# Nanobody mutations at the surface of a TIGR01244 family phosphatase

The target is a TIGR01244 family phosphatase from Alphaproteobacteria.

Target sequence: MTINHVTPTYSVSGQITEADLVAIAAQGFTSVINNRPDAEIEPDLHAQFMQAEATRLGLAFTYNPISSQGMTMDNLTAQATAIAAAKGPVFAYCRSGMRSTICWAYMNAGTLPVDDILQAAAGAGYNLENMRPQFEAMAAQNG

Starting nanobody (VHH), numbered sequentially along the chain: DVQLQASGGGSVQAGGSLRLSCVASQNVPYLAFRGWYRQVPGSQRERVALIVGNIKDVAGSVEGRFTISRDNAKNSIYLQMNNLKPEDSAVYYCRALFGNDYWGQGTQVTVSS

A model of the two together, with the target as the first chain:
Amino acid sequence: MTINHVTPTYSVSGQITEADLVAIAAQGFTSVINNRPDAEIEPDLHAQFMQAEATRLGLAFTYNPISSQGMTMDNLTAQATAIAAAKGPVFAYCRSGMRSTICWAYMNAGTLPVDDILQAAAGAGYNLENMRPQFEAMAAQNG
Amino acid sequence: DVQLQASGGGSVQAGGSLRLSCVASQNVPYLAFRGWYRQVPGSQRERVALIVGNIKDVAGSVEGRFTISRDNAKNSIYLQMNNLKPEDSAVYYCRALFGNDYWGQGTQVTVSS
């Protein structure tokens, strides 16, 4: 498992296992967000089982599935609600970490300069340059 | 050391308005703000408003009456409280998370009927 730090308080990864949750808890994360729809993955990694293990470890767990066909405003609100409830650093995952990173980028478009958003994503290993127009449009709505 | 300072509480009659302010010290960045909470003695703190990046929301019990905002230049967040009700009486706390979980010291809001 590779943990990709977007900011000091928000990190992303591709798909994880229940065993990875032990390592996530040991590293001081307090909250896990599952951004991968159950329809994309085998049943033993479905959200209900990941949530049960996260709860056993004392991690907050949120299921906020983001479809590969598009991210919604309900996704952004659910992600923000989980971040607001978190008592420490947040760990978010999907298939590759890309959707979890894009969600973070949309939440901050208009508060952070788009160049800073793209630089933070790139530092975490995600090249979002092709989405600059979408982040600029979101920033204009929130400006 | 106080990293967040909340102010603006007071006594008001039902139907009145108050504006709370929370100022963070310069070592707590403005993106670290998470929102406003309130607490009645003997109860747990409950969130009344959140702010995460561009996303703002309020609890259902205060929808249409409370508004959260941020002023980045002043390193501050605000809670505008309109049409106050006696059940809004509580100590109000602002919160930020940046390595540590920071809470303001609280500001008392008392709404009389």
């Amino acid at each position: 498992m590779t943990i990709n730090h977007v900011t000091p308080t928000y990190s992303v990864s591709g798909q994880i296992t229940e065993a990875d949750l032990v390592a996530i808890a040991a590293q001081g994360f307090t909250s896990v967000i599952n951004n991968r729809p159950d329809a994309e993955i085998e049943p033993d990694l479905h959200a209900q089982f990941m949530q049960a293990e996260a709860t056993r470890l004392g991690l907050a767990f949120t299921y906020n599935p983001i479809s590969s066909q598009g991210m919604t405003m309900d996704n952004l609100t659910a992600q923000a609600t989980a971040i607001a409830a978190a008592k420490g650093p947040v760990f978010a995952y999907c298939r590759s970490g890309m959707r979890s990173t894009i969600c973070w980028a949309y939440m901050n478009a208009g508060t952070l300069p788009v160049d800073d958003i793209l630089q933070a994503a790139a530092g975490a290993g995600y090249n979002l340059e092709n989405m600059r127009p979408q982040f600029e449009a979101m920033a204009a709505q929130n400006g | 050391d106080v990293q967040l300072q909340a102010s603006g509480g007071g006594s008001v009659q039902a139907g009145g308005s108050l504006r709370l302010s929370c100022v963070a010290s310069q070592n707590v960045p403005y993106l670290a703000f998470r929102g406003w909470y309130r607490q009645v003695p003997g109860s747990q703190r409950e969130r009344v408003a959140l702010i995460v990046g561009n996303i703002k929301d309020v609890a259902g019990s205060v929808e249409g009456r409370f508004t959260i905002s941020r002023d980045n230049a002043k390193n501050s967040i605000y809670l505008q409280m309109n049409n106050l009700k006696p059940e809004d009486s509580a100590v109000y706390y602002c919160r930020a998370l940046f390595g540590n979980d920071y809470w303001g010291q609280g500001t008392q809001v008392t709404v009389s009927s």

All structures and changes in binding described here are computed predictions rather than measurements.

## A32→L

With A32→L, predicted binding suffers greatly relative to the starting design. In CDR1, A32 has no stable contact with the target, and leucine only grazes target T9. Elsewhere, binder R34 gains packing on target A84 and binder N54 gains a hydrogen bond to the backbone of target Y106, while binder L31 loses target L112. These mixed shifts do not readily explain so large a loss. The starting design is retained.

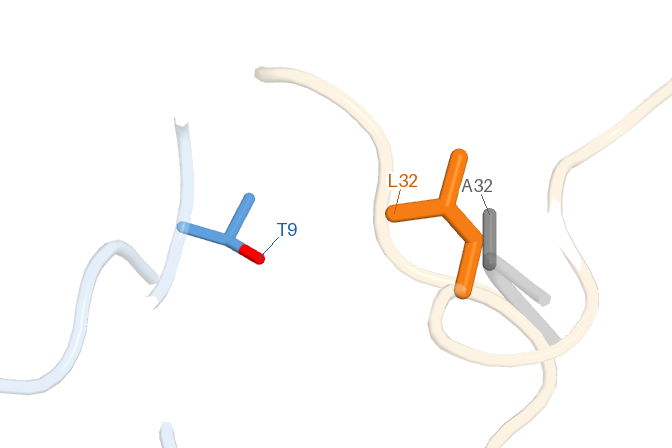
A32→L beside target T9, with the old side chain in gray, the new one in orange and the target in blue. Here and below, any dashes link polar atoms that lie close in one sampled model; some don't hold up in repeat predictions, and the text doesn't count them.

## L31→Y, V52→I and N54→D

Together, L31→Y, V52→I and N54→D sharply lower predicted affinity and are dropped. Originally, CDR1 L31 rests on target T111 and L112, and CDR2 V52 on the target's helical A80, I83 and A84. CDR2 N54 hydrogen-bonds to the backbone of target M107, A109 and T111. The mutant has no reliable modelled pose. Aspartate lacks asparagine's side-chain hydrogen-bond donor and may suit backbone carbonyls poorly, but its effect is not isolated.

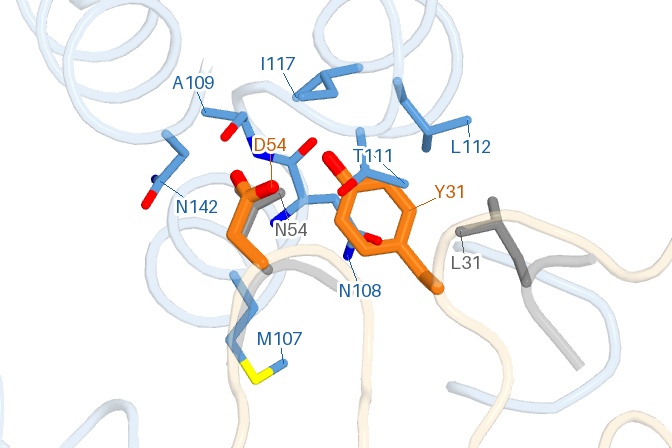
N54→D and L31→Y, overlaid on the earlier pose near target M107, A109, T111 and L112.

## L31→V and R34→F

Against the best design so far, the L31→V, R34→F mutant is predicted to bind far worse and is discarded. Both positions lie in CDR1. Valine shortens the side chain that meets target T111 and L112, while phenylalanine replaces a flexible, charged residue against target I83 with a rigid ring. The mutant cannot be placed with confidence, and either mutation could be responsible.

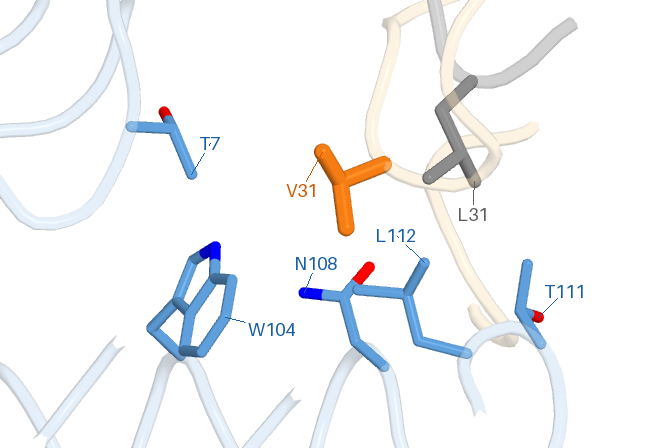
L31→V, overlaid on the earlier pose near target N108, T111 and L112.

## L97→V

Taken alone, L97→V is expected to give much weaker binding than the best design so far. In CDR3, L97 lies against the target loop at K87 and G88. Valine loses this packing and merely brushes target T9, suggesting that the shorter, β-branched side chain cannot reach the loop as leucine does. Leucine stays.

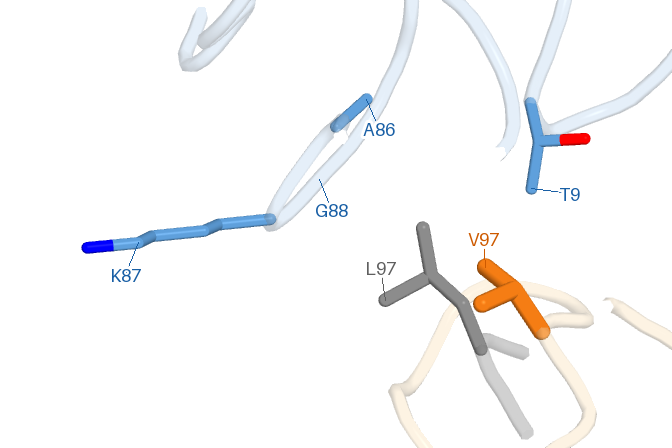
L97→V with target T9, A86, K87 and G88.

## D101→E

With D101→E, predicted binding improves. This CDR3 position makes only marginal contact with target K87 both before and after, so the contacts do not account for the gain. Glutamate's extra methylene may bring its negative charge into a better position relative to the lysine. This mutant becomes the best design so far.

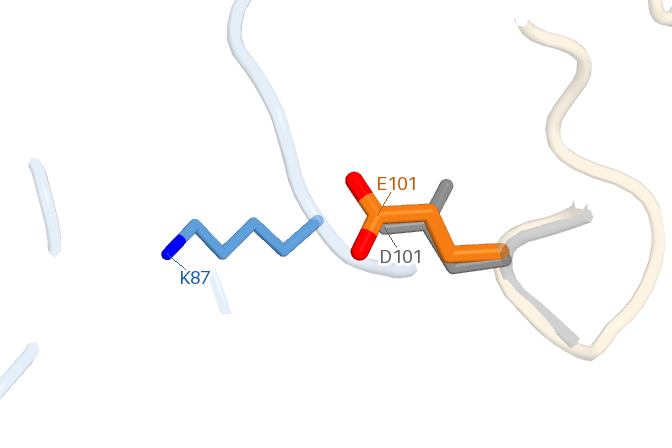
D101→E beside target K87.

## R34→F and R95→L

The pair R34→F and R95→L greatly lowers computed affinity and is not kept. In the best design so far, binder R34 lies against target I83 and A84, and CDR3 R95 hydrogen-bonds to the backbone of target A84 and A86, where a helix ends. Exposed carbonyls at a helix end suit arginine, whereas a leucine side chain cannot donate hydrogen bonds. This may contribute, but the mutant has no dependable pose and neither mutation is tested alone.

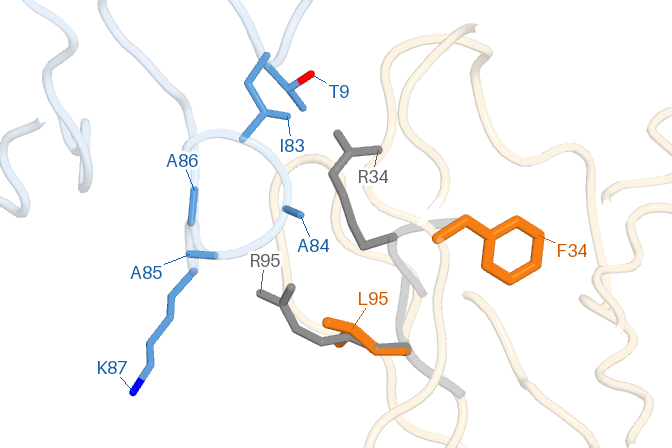
R95→L and R34→F, overlaid on the earlier pose near target I83, A84 and A86.

## D57→N and N100→R

Compared with the best design so far, the D57→N, N100→R mutant is predicted to bind better. CDR2 position 57 only skims target T77 with either side chain, and CDR3 position 100 has no persistent contact before or after. The contacts therefore offer no explanation. The pair makes the binder more positive, which might help through longer-range electrostatics. Both mutations are carried forward with E101.

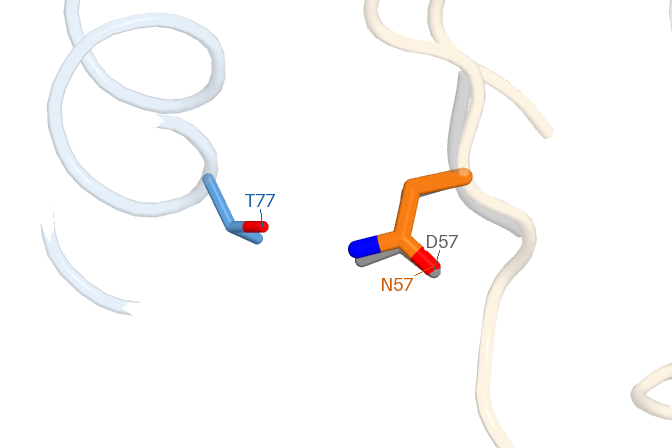
D57→N beside target T77.

## I55→N, R95→I and E101→W

Taken together, I55→N, R95→I and E101→W are expected to weaken binding severely, and they are set aside. Beforehand, CDR2 I55 sits on the hydrophobic target residues L76, A80 and M107. Binder R95 bonds to the backbone of target A84 and A86, and binder E101 now rests against target K87. The mutations put a polar group on a nonpolar patch, remove a hydrogen-bond donor and remove a complementary charge, respectively. Any could matter, and the mutant's placement is too uncertain to say which.

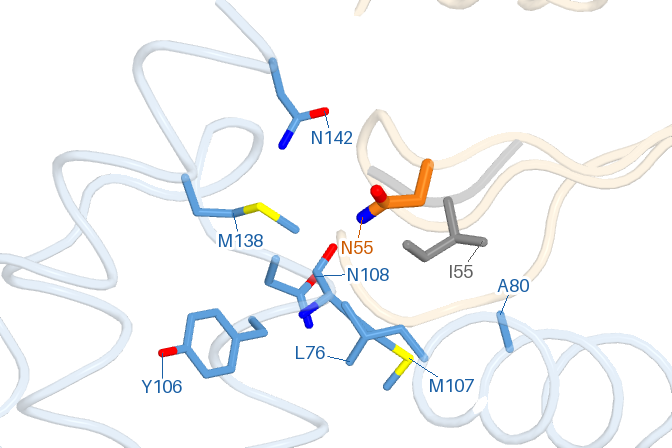
I55→N, overlaid on the earlier pose near target L76, A80 and M107.

## L50→Y, V52→L and G53→D

With L50→Y, V52→L and G53→D, modelled binding suffers heavily, so the best design so far stands. In CDR2, L50 covers target T81 and A84, V52 covers target A80, I83 and A84, and G53 passes close to target M107, N108 and T111. Every replacement is larger, so crowding against the target helices is plausible, although no trustworthy pose is available to show it.

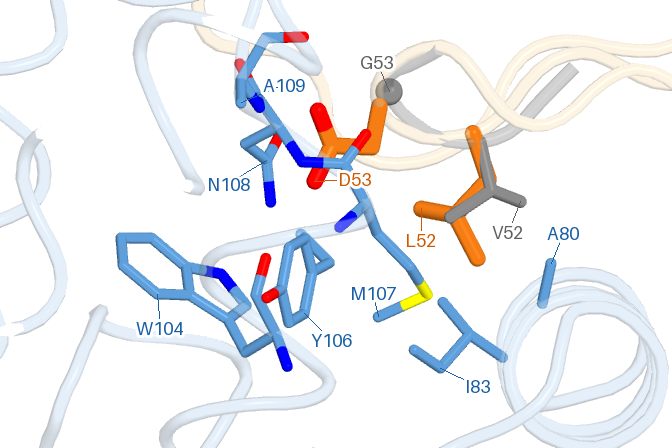
V52→L and G53→D, overlaid on the earlier pose near target A80, I83, M107 and N108.

## V52→W, G53→N and L97→Y

Combining V52→W, G53→N and L97→Y lowers predicted affinity steeply, and none is retained. Aromatic rings replace the binder's valine on target A80, I83 and A84 and its leucine on target K87 and G88. Asparagine adds a side chain where glycine lightly touches target M107, N108 and T111. Excess bulk is again a possible cause, but the pose is unresolved and the effects cannot be separated.

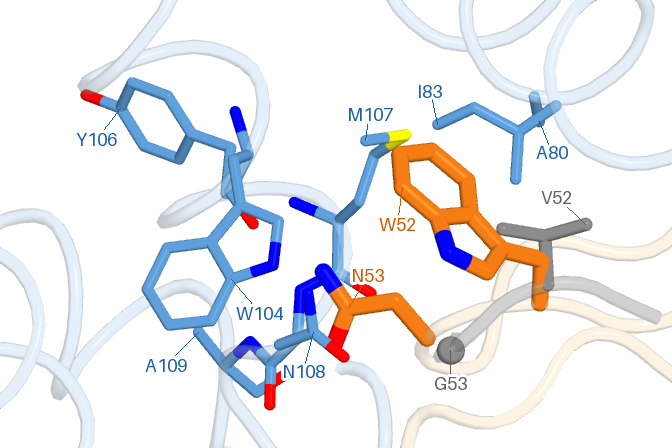
V52→W and G53→N, overlaid on the earlier pose near target A80, I83, M107 and N108.

## Y30→D, L31→V and N54→G

Set against the best design so far, the Y30→D, L31→V, N54→G mutant has far worse computed binding and is dropped. Before mutation, CDR1 Y30 hydrogen-bonds to the backbone of target T111, and binder L31 contacts target T111 and L112. Binder N54 bonds to the backbone of target Y106, M107, A109 and T111. Glycine removes the amide from that network, a plausible cost, though the CDR1 mutations may also contribute. The new contacts cannot be assigned reliably.

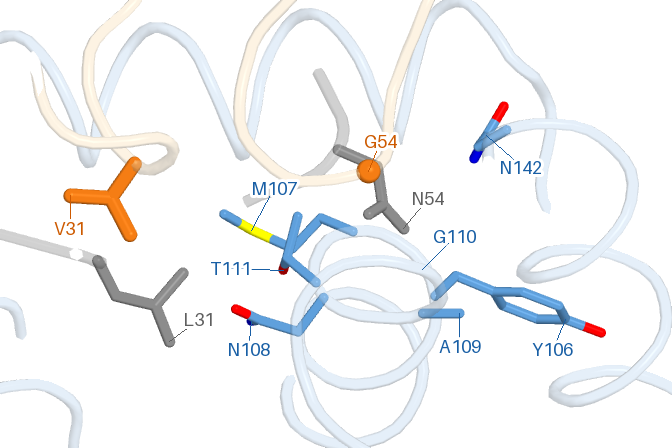
N54→G and L31→V with target Y106, M107, A109 and T111.

## N54→G, I55→W and K56→I

As a set, N54→G, I55→W and K56→I are expected to give much weaker binding than the best design so far, and they are rejected. CDR2 loses the N54 amide and gains a large indole where I55 meets target L76, A80 and M107. Binder K56 has no lasting target contact. The first two mutations seem the likelier causes, but no convincing pose emerges to support this inference.

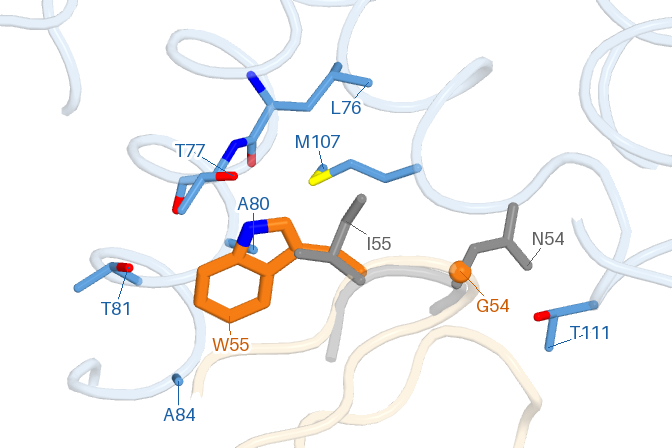
N54→G and I55→W, overlaid on the earlier pose near target L76, A80, M107 and T111.

## I55→F

With I55→F, predicted binding suffers greatly. Phenylalanine keeps the contacts with target L76, A80 and M107 and adds target M73. The neighbouring binder residue N54 gains contact with target G110, but loses packing on target M107 and hydrogen bonds to the backbone of target Y106 and M107. The ring probably displaces N54, costing more than the extra hydrophobic contact returns. Isoleucine stays.

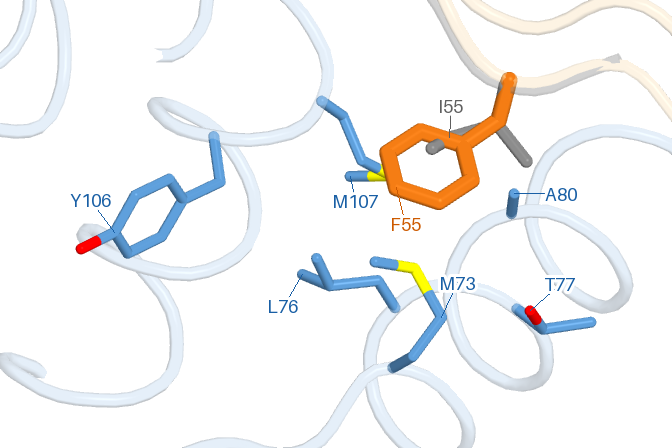
I55→F with target M73, L76, A80, Y106 and M107.

## L50→D

The single mutation L50→D drastically lowers modelled affinity and is not kept. Binder L50 lies against the target helix at T81 and A84, whereas the mutant finds no well-defined pose. Aspartate probably forfeits this nonpolar packing and brings a charge to a site with no evident partner for it.

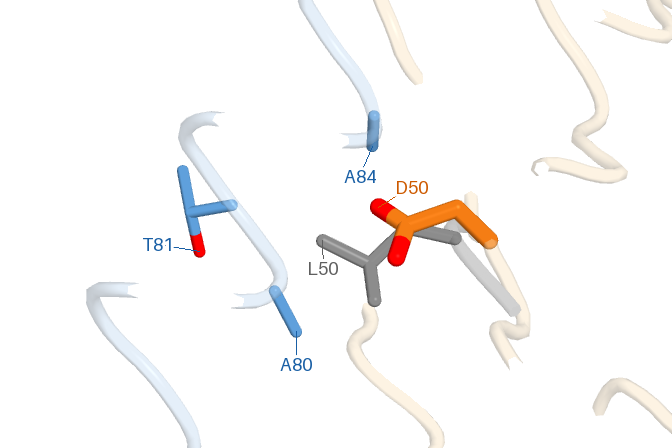
L50→D, overlaid on the earlier pose near target A80, T81 and A84.

## A32→L, F33→A and F98→G

Relative to the best design so far, the A32→L, F33→A, F98→G mutant is predicted to bind better, and its mutations are kept. None of the original residues has a stable target contact. In CDR1, L32 now settles on target T9 and I83, and A33 on target A84, while CDR3 G98 grazes target T9 and G88. Binder Y30 gains packing on target P8 and T9 and a backbone hydrogen bond to the latter. Binder L31 releases target T111 and L112, and binder R34 releases target I83.

A32→L alone is strongly unfavorable in the starting design, so its effect appears to depend on context. Removing the phenylalanines may let CDR1 shift and seat the leucine, although this mutant also carries the mutations retained earlier.

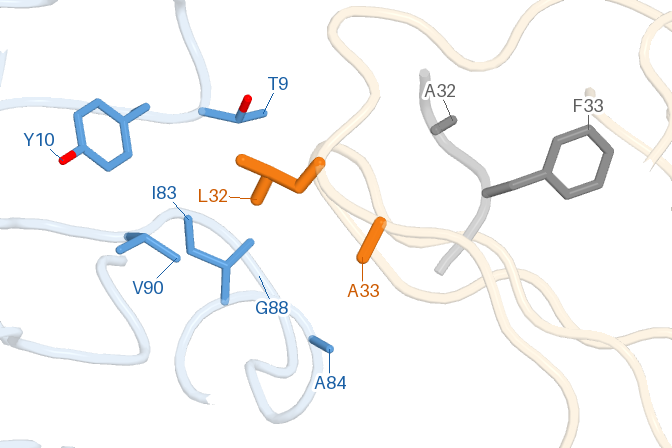
A32→L and F33→A near target T9, I83 and A84, with the old binder overlaid on the new pose.

## The resulting design

The best design overall carries A32→L, F33→A, D57→N, F98→G, N100→R and D101→E. It is predicted to bind far better than the starting design, with a confidently modelled interface.

Final sequence: DVQLQASGGGSVQAGGSLRLSCVASQNVPYLLARGWYRQVPGSQRERVALIVGNIKNVAGSVEGRFTISRDNAKNSIYLQMNNLKPEDSAVYYCRALGGREYWGQGTQVTVSS

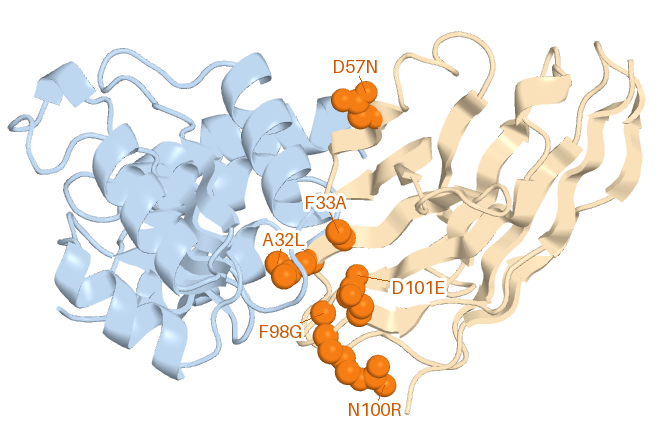
The whole final complex, with the target in pale blue, the binder in pale orange and side chains that differ from the start as orange spheres.

## What the target wants from a binder

The predictions favor moderately sized aliphatic side chains at binder L50, V52 and I55, covering the helical face formed by target L76, A80, I83 and A84. They also favor hydrogen-bond donors facing the target backbone: binder N54 at target M107 and A109, and binder R95 at target A84 and A86. Support for V52, N54 and R95 comes from contacts and combined mutants only.

Near target K87, the binder does better with leucine than valine at 97, and with glutamate than aspartate at 101. Binder Y30 and L32 extend the interface over target P8, T9 and I83, with L32 favored in a design that has small residues at 33 and 98.

The predictions argue against aspartate at binder position 50, an aromatic ring at 55 and a shorter side chain at 97. They also disfavor combinations that enlarge positions 52 and 53 or remove the donors at 54 and 95.